# A helical minibinder against a Pristionchus NTR domain protein

The target is an NTR domain-containing protein from the nematode Pristionchus, and the sequence used here may represent a single domain of it.

Target sequence: MKIVVKPPKETFCDADWVSHIRLLTKEVGELVPGSPQGIENIRYEVEHVEVFKKPTDVDALSTEIFGSSLGDLRLEEGKEYLLCGRVKDGKLSCAACGQVKPEEVYLLVAEWNEIPASFIEEMKNFE

The binding site is made of loops. It takes in the target's N-terminus, the stretch from Leu70 to Arg74, and segments around Cys97 and Leu107. The binder is a helical protein of 72 residues.

Starting binder sequence: NYLERLKKGMDEKKVAEIKKKVMDLYKEKGKPVADAEILQITADVLPDESLETVKRYAFYIMDVHRKYLAAN

Computed backbone of the complex, before any changes:
Amino acid sequence: MKIVVKPPKETFCDADWVSHIRLLTKEVGELVPGSPQGIENIRYEVEHVEVFKKPTDVDALSTEIFGSSLGDLRLEEGKEYLLCGRVKDGKLSCAACGQVKPEEVYLLVAEWNEIPASFIEEMKNFE
Amino acid sequence: NYLERLKKGMDEKKVAEIKKKVMDLYKEKGKPVADAEILQITADVLPDESLETVKRYAFYIMDVHRKYLAAN
């Protein structure tokens, strides 16, 4: 099995939302109902510092984002990130393997201060 | 505790093989092994496993590598 790493432009185009966020609260919930393997929901409460992409049918992105302990991004409270994901059942979701980031960032998600301004300017033109 | 739960049910021989390959790559590069590289190494060691299983092993190894880097 070959793991395919999509270029940042393709990842951006596939995402429903892309935002510069500040993580306010990270809450690891109880076990996912029906998940005996011990997968936990993670609820992130965020501030959207700058929104780069959002669904056309909403005025603003929700401040709650949902992830999973399977593929925990290890986001830290008080830090800022470039984060992206999908909308499912009216909720924002994010996953470890689908984040927009410069190729030189070795983690699955980029902390905002790791991102060159040139990458941000380029990303604004991915539309 | 989550990582301990994630580790349960893993083949310890496979875990050791992935760890070794990650550390060998780290020594060769002289830089942190990227999460995408850990995913690929894991997939190569587990060619008959599902993507979910590959991710389970890989995310555990990513944490091991990050902790190693933090300690060194």

All structures here are predicted, and every outcome is computed from them rather than measured. Each mutant is compared with the reference, the best design up to that point, which is initially the starting binder.

## The surroundings of the target's Arg74, and helix 2

The first mutant changes Asp35 to Glu in binder helix 3, and it scores level with the reference. Asp35 hydrogen-bonds to the backbone of the target's Tyr106 and Leu108 and packs against Leu107 and Leu108. Glutamate preserves these contacts and, being one methylene longer, reaches the target's Arg74 to form a salt bridge. Meanwhile, binder Tyr2 stops packing against the target's Ser69. The new charge pair brings no net gain, and the reference is unchanged.

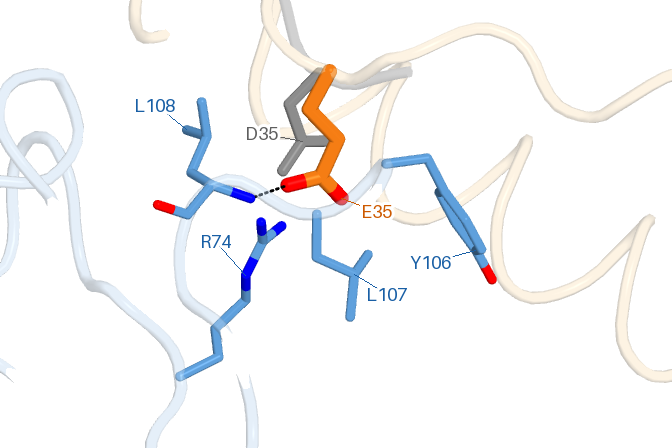
Asp35 to Glu, with the old side chain in gray, the new one in orange, and target residues Arg74, Tyr106, Leu107 and Leu108 in blue. These views use one predicted model apiece and draw its polar contacts as dashes; the description keeps to bonds found in a majority of the models.

With Phe59 to Met, in binder helix 4, predicted binding is weaker. The phenyl ring lies against the target's Leu70, Gly71 and Ala96, whereas the mutant cannot be placed on the target with confidence. Methionine is also hydrophobic, so the position may depend on the particular shape of phenylalanine. Phe59 stays.

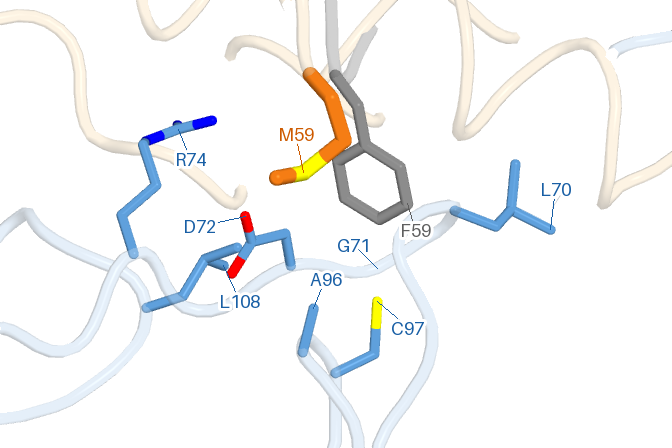
Phe59 to Met, shown with target residues including Leu70, Gly71 and Ala96.

Changing Met23 to Arg in binder helix 2 makes no appreciable difference to predicted binding. Neither side chain makes a lasting contact with the target, which probably explains why so different a residue is tolerated. The mutation is not adopted.

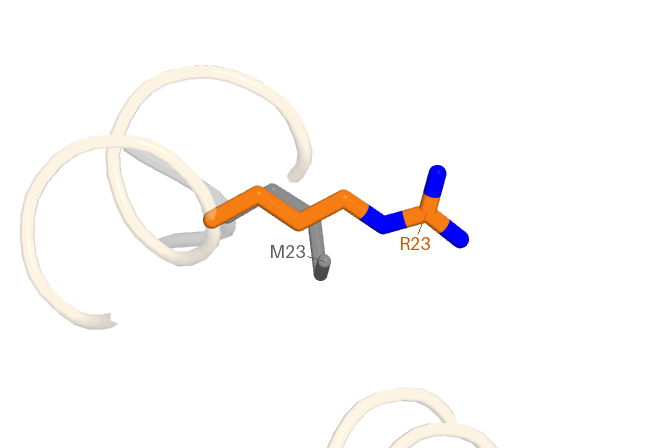
Met23 to Arg, with no target residue near enough to be drawn.

Arg66 to Lys, in binder helix 4, scores below the reference. Arg66 packs against the target's Arg74 and Leu107, despite sharing a positive charge with the former. Lysine retains that charge but lacks the flat guanidinium group, which can stack against another arginine. Losing such packing is a plausible cause, although the mutant's pose is too uncertain to confirm it. Arg66 is retained.

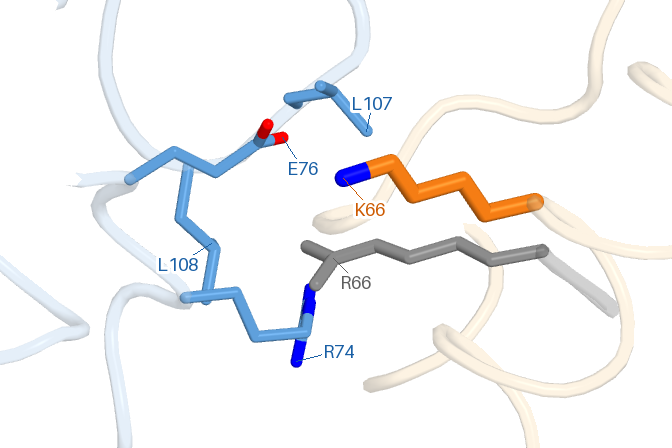
Arg66 to Lys, beside target residues Arg74, Glu76, Leu107 and Leu108.

## The target's N-terminus and the loops facing helices 1 and 4

The mutant carrying Ala36 to Val, in binder helix 3, scores about the same as the reference. Alanine only grazes the target's Val5, while valine packs against it. This small addition of hydrophobic contact is apparently too little to matter, and the reference keeps alanine.

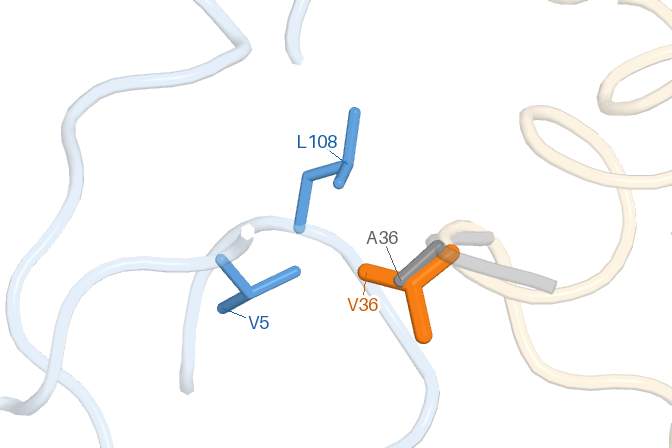
Ala36 to Val, near the target's Val5 and Leu108.

Binder Phe59 to Ser weakens predicted binding. A small polar side chain replaces the ring that covered the target's Leu70, Gly71 and Ala96, and no reliable arrangement of the complex emerges. Together with the methionine mutant, this suggests that the patch needs a nonpolar group of the right size and shape. The mutation is discarded.

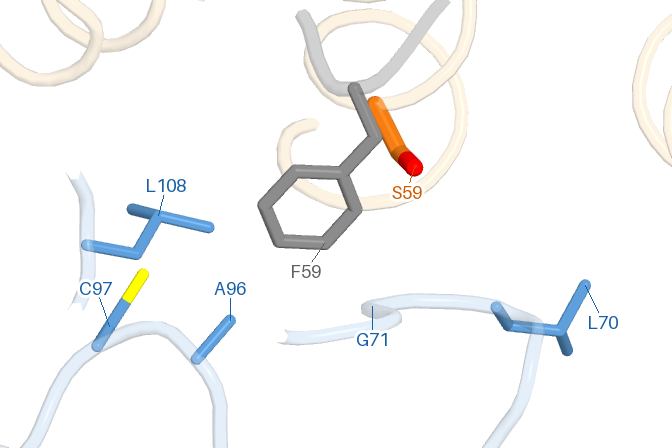
Phe59 to Ser, with target residues including Leu70, Gly71 and Ala96.

Arg5 to Gln, in binder helix 1, scores below the reference and is also set aside. Arg5 forms a salt bridge with the target's Glu40, which a neutral glutamine cannot reproduce. That pairing may help to position the binder at this stage, but the mutant's placement is too doubtful to show what else changes.

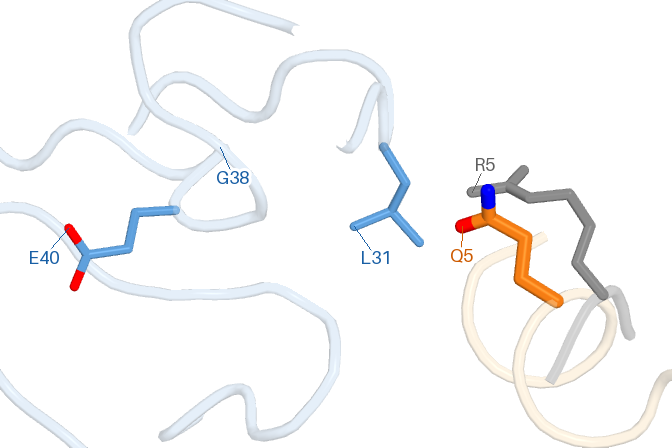
Arg5 to Gln, alongside the target's Leu31, Gly38 and Glu40.

For Met62 to Phe, in binder helix 4, predicted binding is weaker. Methionine packs against the target's Leu108, and its flexible chain can adapt to a branched neighbour. A rigid, bulkier ring may fit that space poorly, though the prediction gives no dependable pose in which to check. Met62 remains.

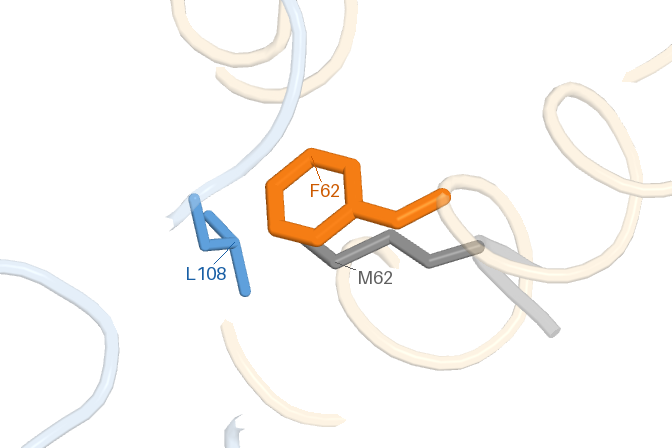
Met62 to Phe, next to the target's Leu108.

Replacing Gln40 with Ala in binder helix 3 gives a mutant that scores below the reference. Glutamine hydrogen-bonds to the backbone of the target's Met1 and Ile3 and also packs against Ile3. A methyl side chain offers neither the reach nor the polar groups, and the modelled binding mode becomes uncertain. The amide probably helps to hold the target's N-terminus, and it is kept.

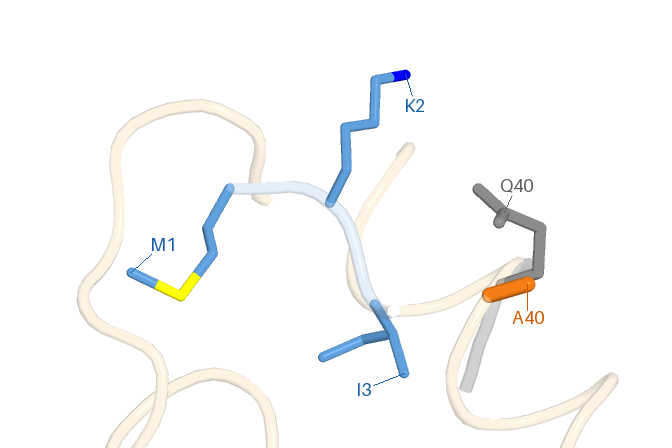
Gln40 to Ala, beside the target's Met1, Lys2 and Ile3.

Tyr2 to Phe, in binder helix 1, leaves predicted binding essentially unchanged. Tyrosine packs against the target's Ser69 and hydrogen-bonds to the backbone of Ser69 and Leu70. Without the hydroxyl those bonds disappear, but the ring packs against the target's Gly38, Ile39, Ser69 and Leu70. Broader packing may compensate for the lost polar contacts. The starting binder is still the reference.

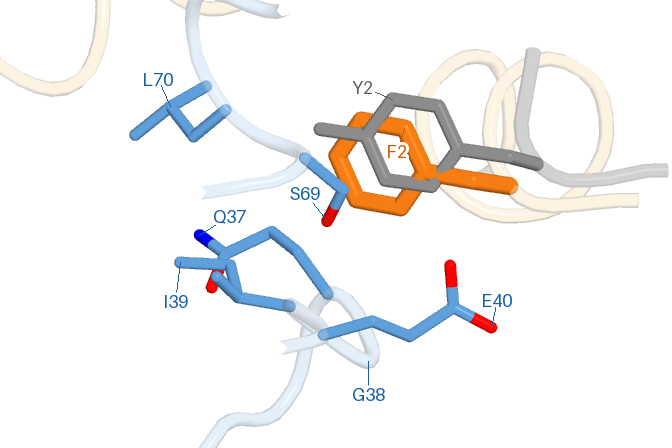
Tyr2 to Phe, among target residues including Gly38, Ile39, Ser69 and Leu70.

## The surface around the target's Cys97 and Leu108

Binder Ala36 to Tyr scores above the reference. Where alanine hardly reaches the target's Val5, tyrosine packs against both Val5 and Leu108, and its hydroxyl can reach the backbone of Gly98, with which the residue now forms a hydrogen bond. Since valine made no difference here, the advantage probably comes from spanning separate segments of the target with a long ring and a polar tip. This mutant becomes the reference.

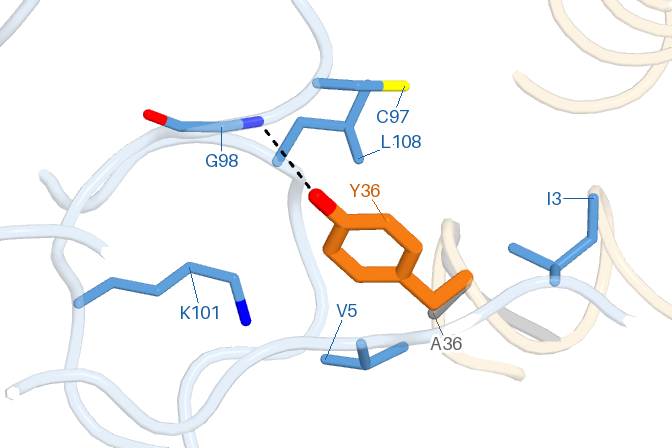
Ala36 to Tyr, with target residues including Val5, Gly98 and Leu108.

Adding Lys55 to Met, in binder helix 4, makes predicted binding stronger. Lysine has only a marginal contact with the target's Cys97, whereas methionine packs against Leu70. An uncharged chain of similar length is easier to bury beside a leucine, which may account for the gain.

The rest of the interface also shifts. Binder Tyr36 adds packing against the target's Ile3 and Cys97, and binder Gln40 against Lys2. Binder Phe59 leaves the target's Leu70, binder Tyr2 no longer packs against Ser69, and the salt bridge from binder Arg5 to the target's Glu40 is lost. That bridge is therefore dispensable in this design, whatever it contributed earlier. The new reference carries Tyr36 and Met55.

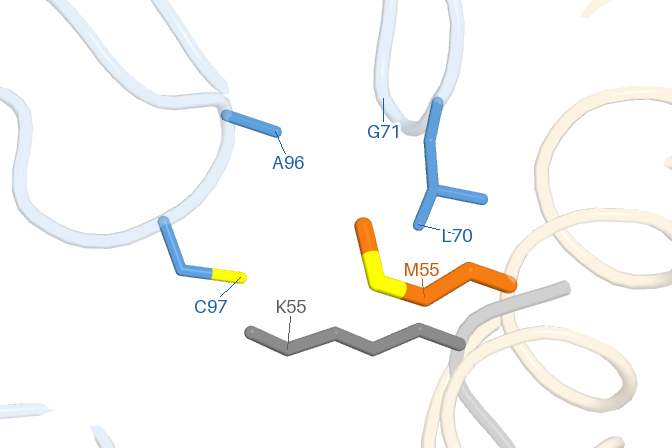
Lys55 to Met, near the target's Leu70, Gly71, Ala96 and Cys97.

Binder Asp35 to Glu, made again in this background, now scores above the reference. As before, glutamate keeps the contacts with the target's Tyr106, Leu107 and Leu108 and adds a salt bridge to Arg74. This time binder Phe59 also gains packing against Arg74, while binder Gln40 loses its contact with Lys2. Tyr36 and Met55 may have seated the binder so that the bridge becomes useful, although their separate roles cannot be distinguished. A neutral mutation can thus be worth repeating once its surroundings change. Glu35 joins the reference.

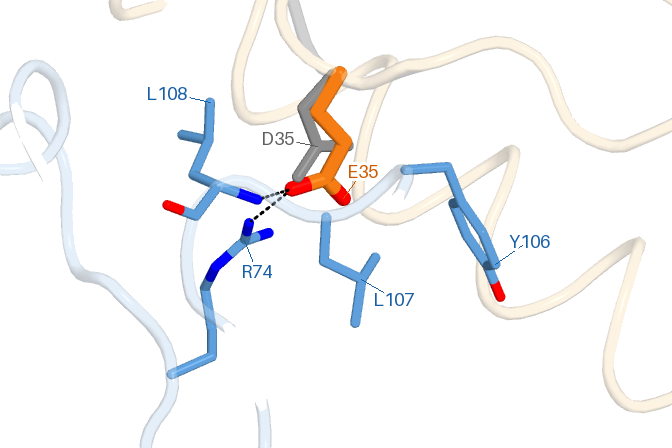
Asp35 to Glu in the binder carrying Tyr36 and Met55, with the target's Arg74, Tyr106, Leu107 and Leu108.

## Tyr106, the Gly71 loop and the N-terminal backbone of the target

Ala34 to Ser, in the binder loop preceding helix 3, scores on a par with the reference. Both small residues pack against the target's Tyr106, and the added hydroxyl finds no hydrogen-bonding partner on the target. Ala34 is left in place.

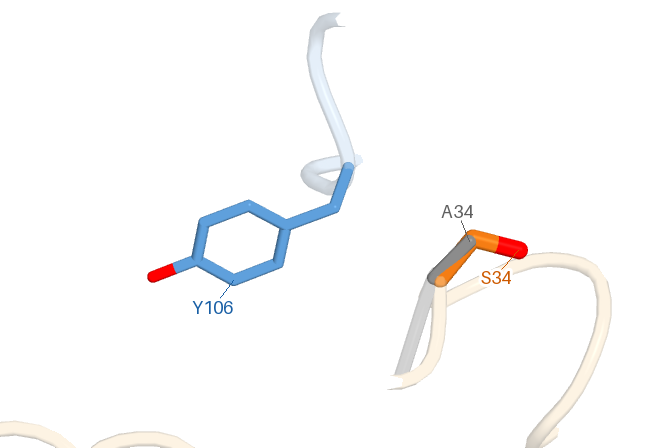
Ala34 to Ser, beside the target's Tyr106.

With binder Phe59 to Tyr, predicted binding is much weaker. In the current reference, phenylalanine packs against the target's Gly71, Arg74, Ala96 and Leu108. Tyrosine keeps Gly71 and Arg74, and both packs against Asp72 and hydrogen-bonds to its backbone, but it loses Ala96 and Leu108. Elsewhere, binder Tyr36 loses the target's Ile3, while binder Gln40 regains Lys2. The hydroxyl appears to draw the ring out of its nonpolar seat, at a cost that the new hydrogen bond does not repay. As with methionine and serine, the likeliest reading is that the site needs phenylalanine's fit, and the mutation is rejected.

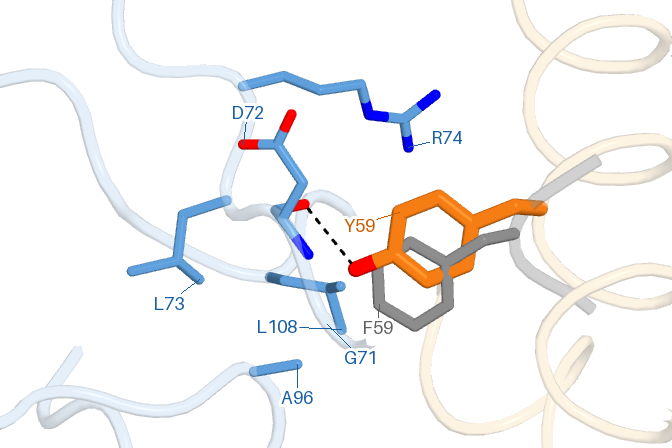
Phe59 to Tyr, with target residues including Gly71, Asp72, Arg74, Ala96 and Leu108.

Binder Gln40 to Glu scores below the reference. The hydrogen bonds to the backbone of the target's Met1 and Ile3 vanish, leaving only a glancing contact with Ile3. Glutamate has nearly the same shape as glutamine, but its carboxylate cannot donate a hydrogen bond and is costly to remove from water. Taken with the alanine mutant, this points to the amide itself as the useful feature, so Gln40 stays.

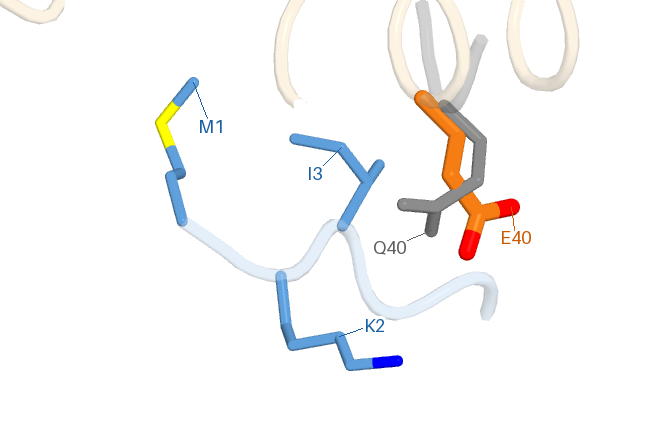
Gln40 to Glu, with the target's Met1, Lys2 and Ile3.

## The assembled interface

The best design combines Asp35 to Glu, Ala36 to Tyr and Lys55 to Met. It scores far above the starting binder, and its interface is predicted with confidence.

Final binder sequence: NYLERLKKGMDEKKVAEIKKKVMDLYKEKGKPVAEYEILQITADVLPDESLETVMRYAFYIMDVHRKYLAAN

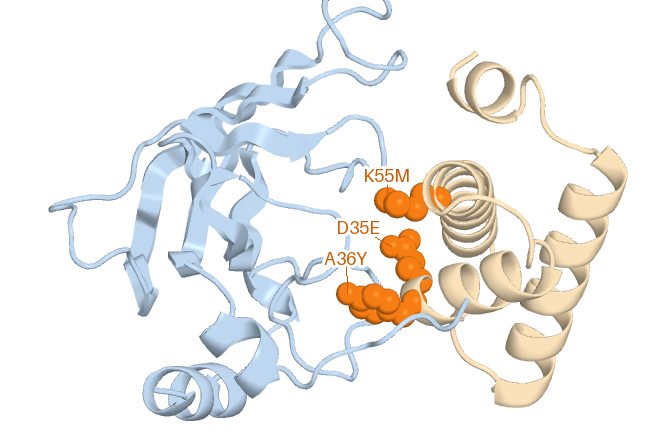
The whole final complex, with the target in pale blue, the binder in pale orange and the side chains that differ from the start as orange spheres.

The predictions favor an interface carried by binder helices 3 and 4, with helix 1 no longer among the final contacts. On helix 3, they favor a tyrosine at position 36 that links the target's Ile3, Val5, Cys97 and Leu108 and bonds to the Gly98 backbone. Position 40 calls for a glutamine amide against the target's N-terminal backbone. Glutamate at position 35 pairs with the target's Arg74, though its benefit appears only with Tyr36 and Met55 present.

On helix 4, the preferred residues are methionine at 55 against the target's Leu70, phenylalanine at 59 against Gly71, Arg74, Ala96 and Leu108, and flexible methionine at 62 against Leu108. Binder Arg66 packs beside the target's Arg74, which also forms a salt bridge with binder Asp63, a position left untested.

The changes to avoid are methionine, serine and especially tyrosine at binder position 59, phenylalanine at 62, lysine at 66, and alanine or glutamate at 40. Several of these look conservative, yet each weakens predicted binding, which suggests that this target rewards exact shape and hydrogen-bonding pattern more than general chemical similarity.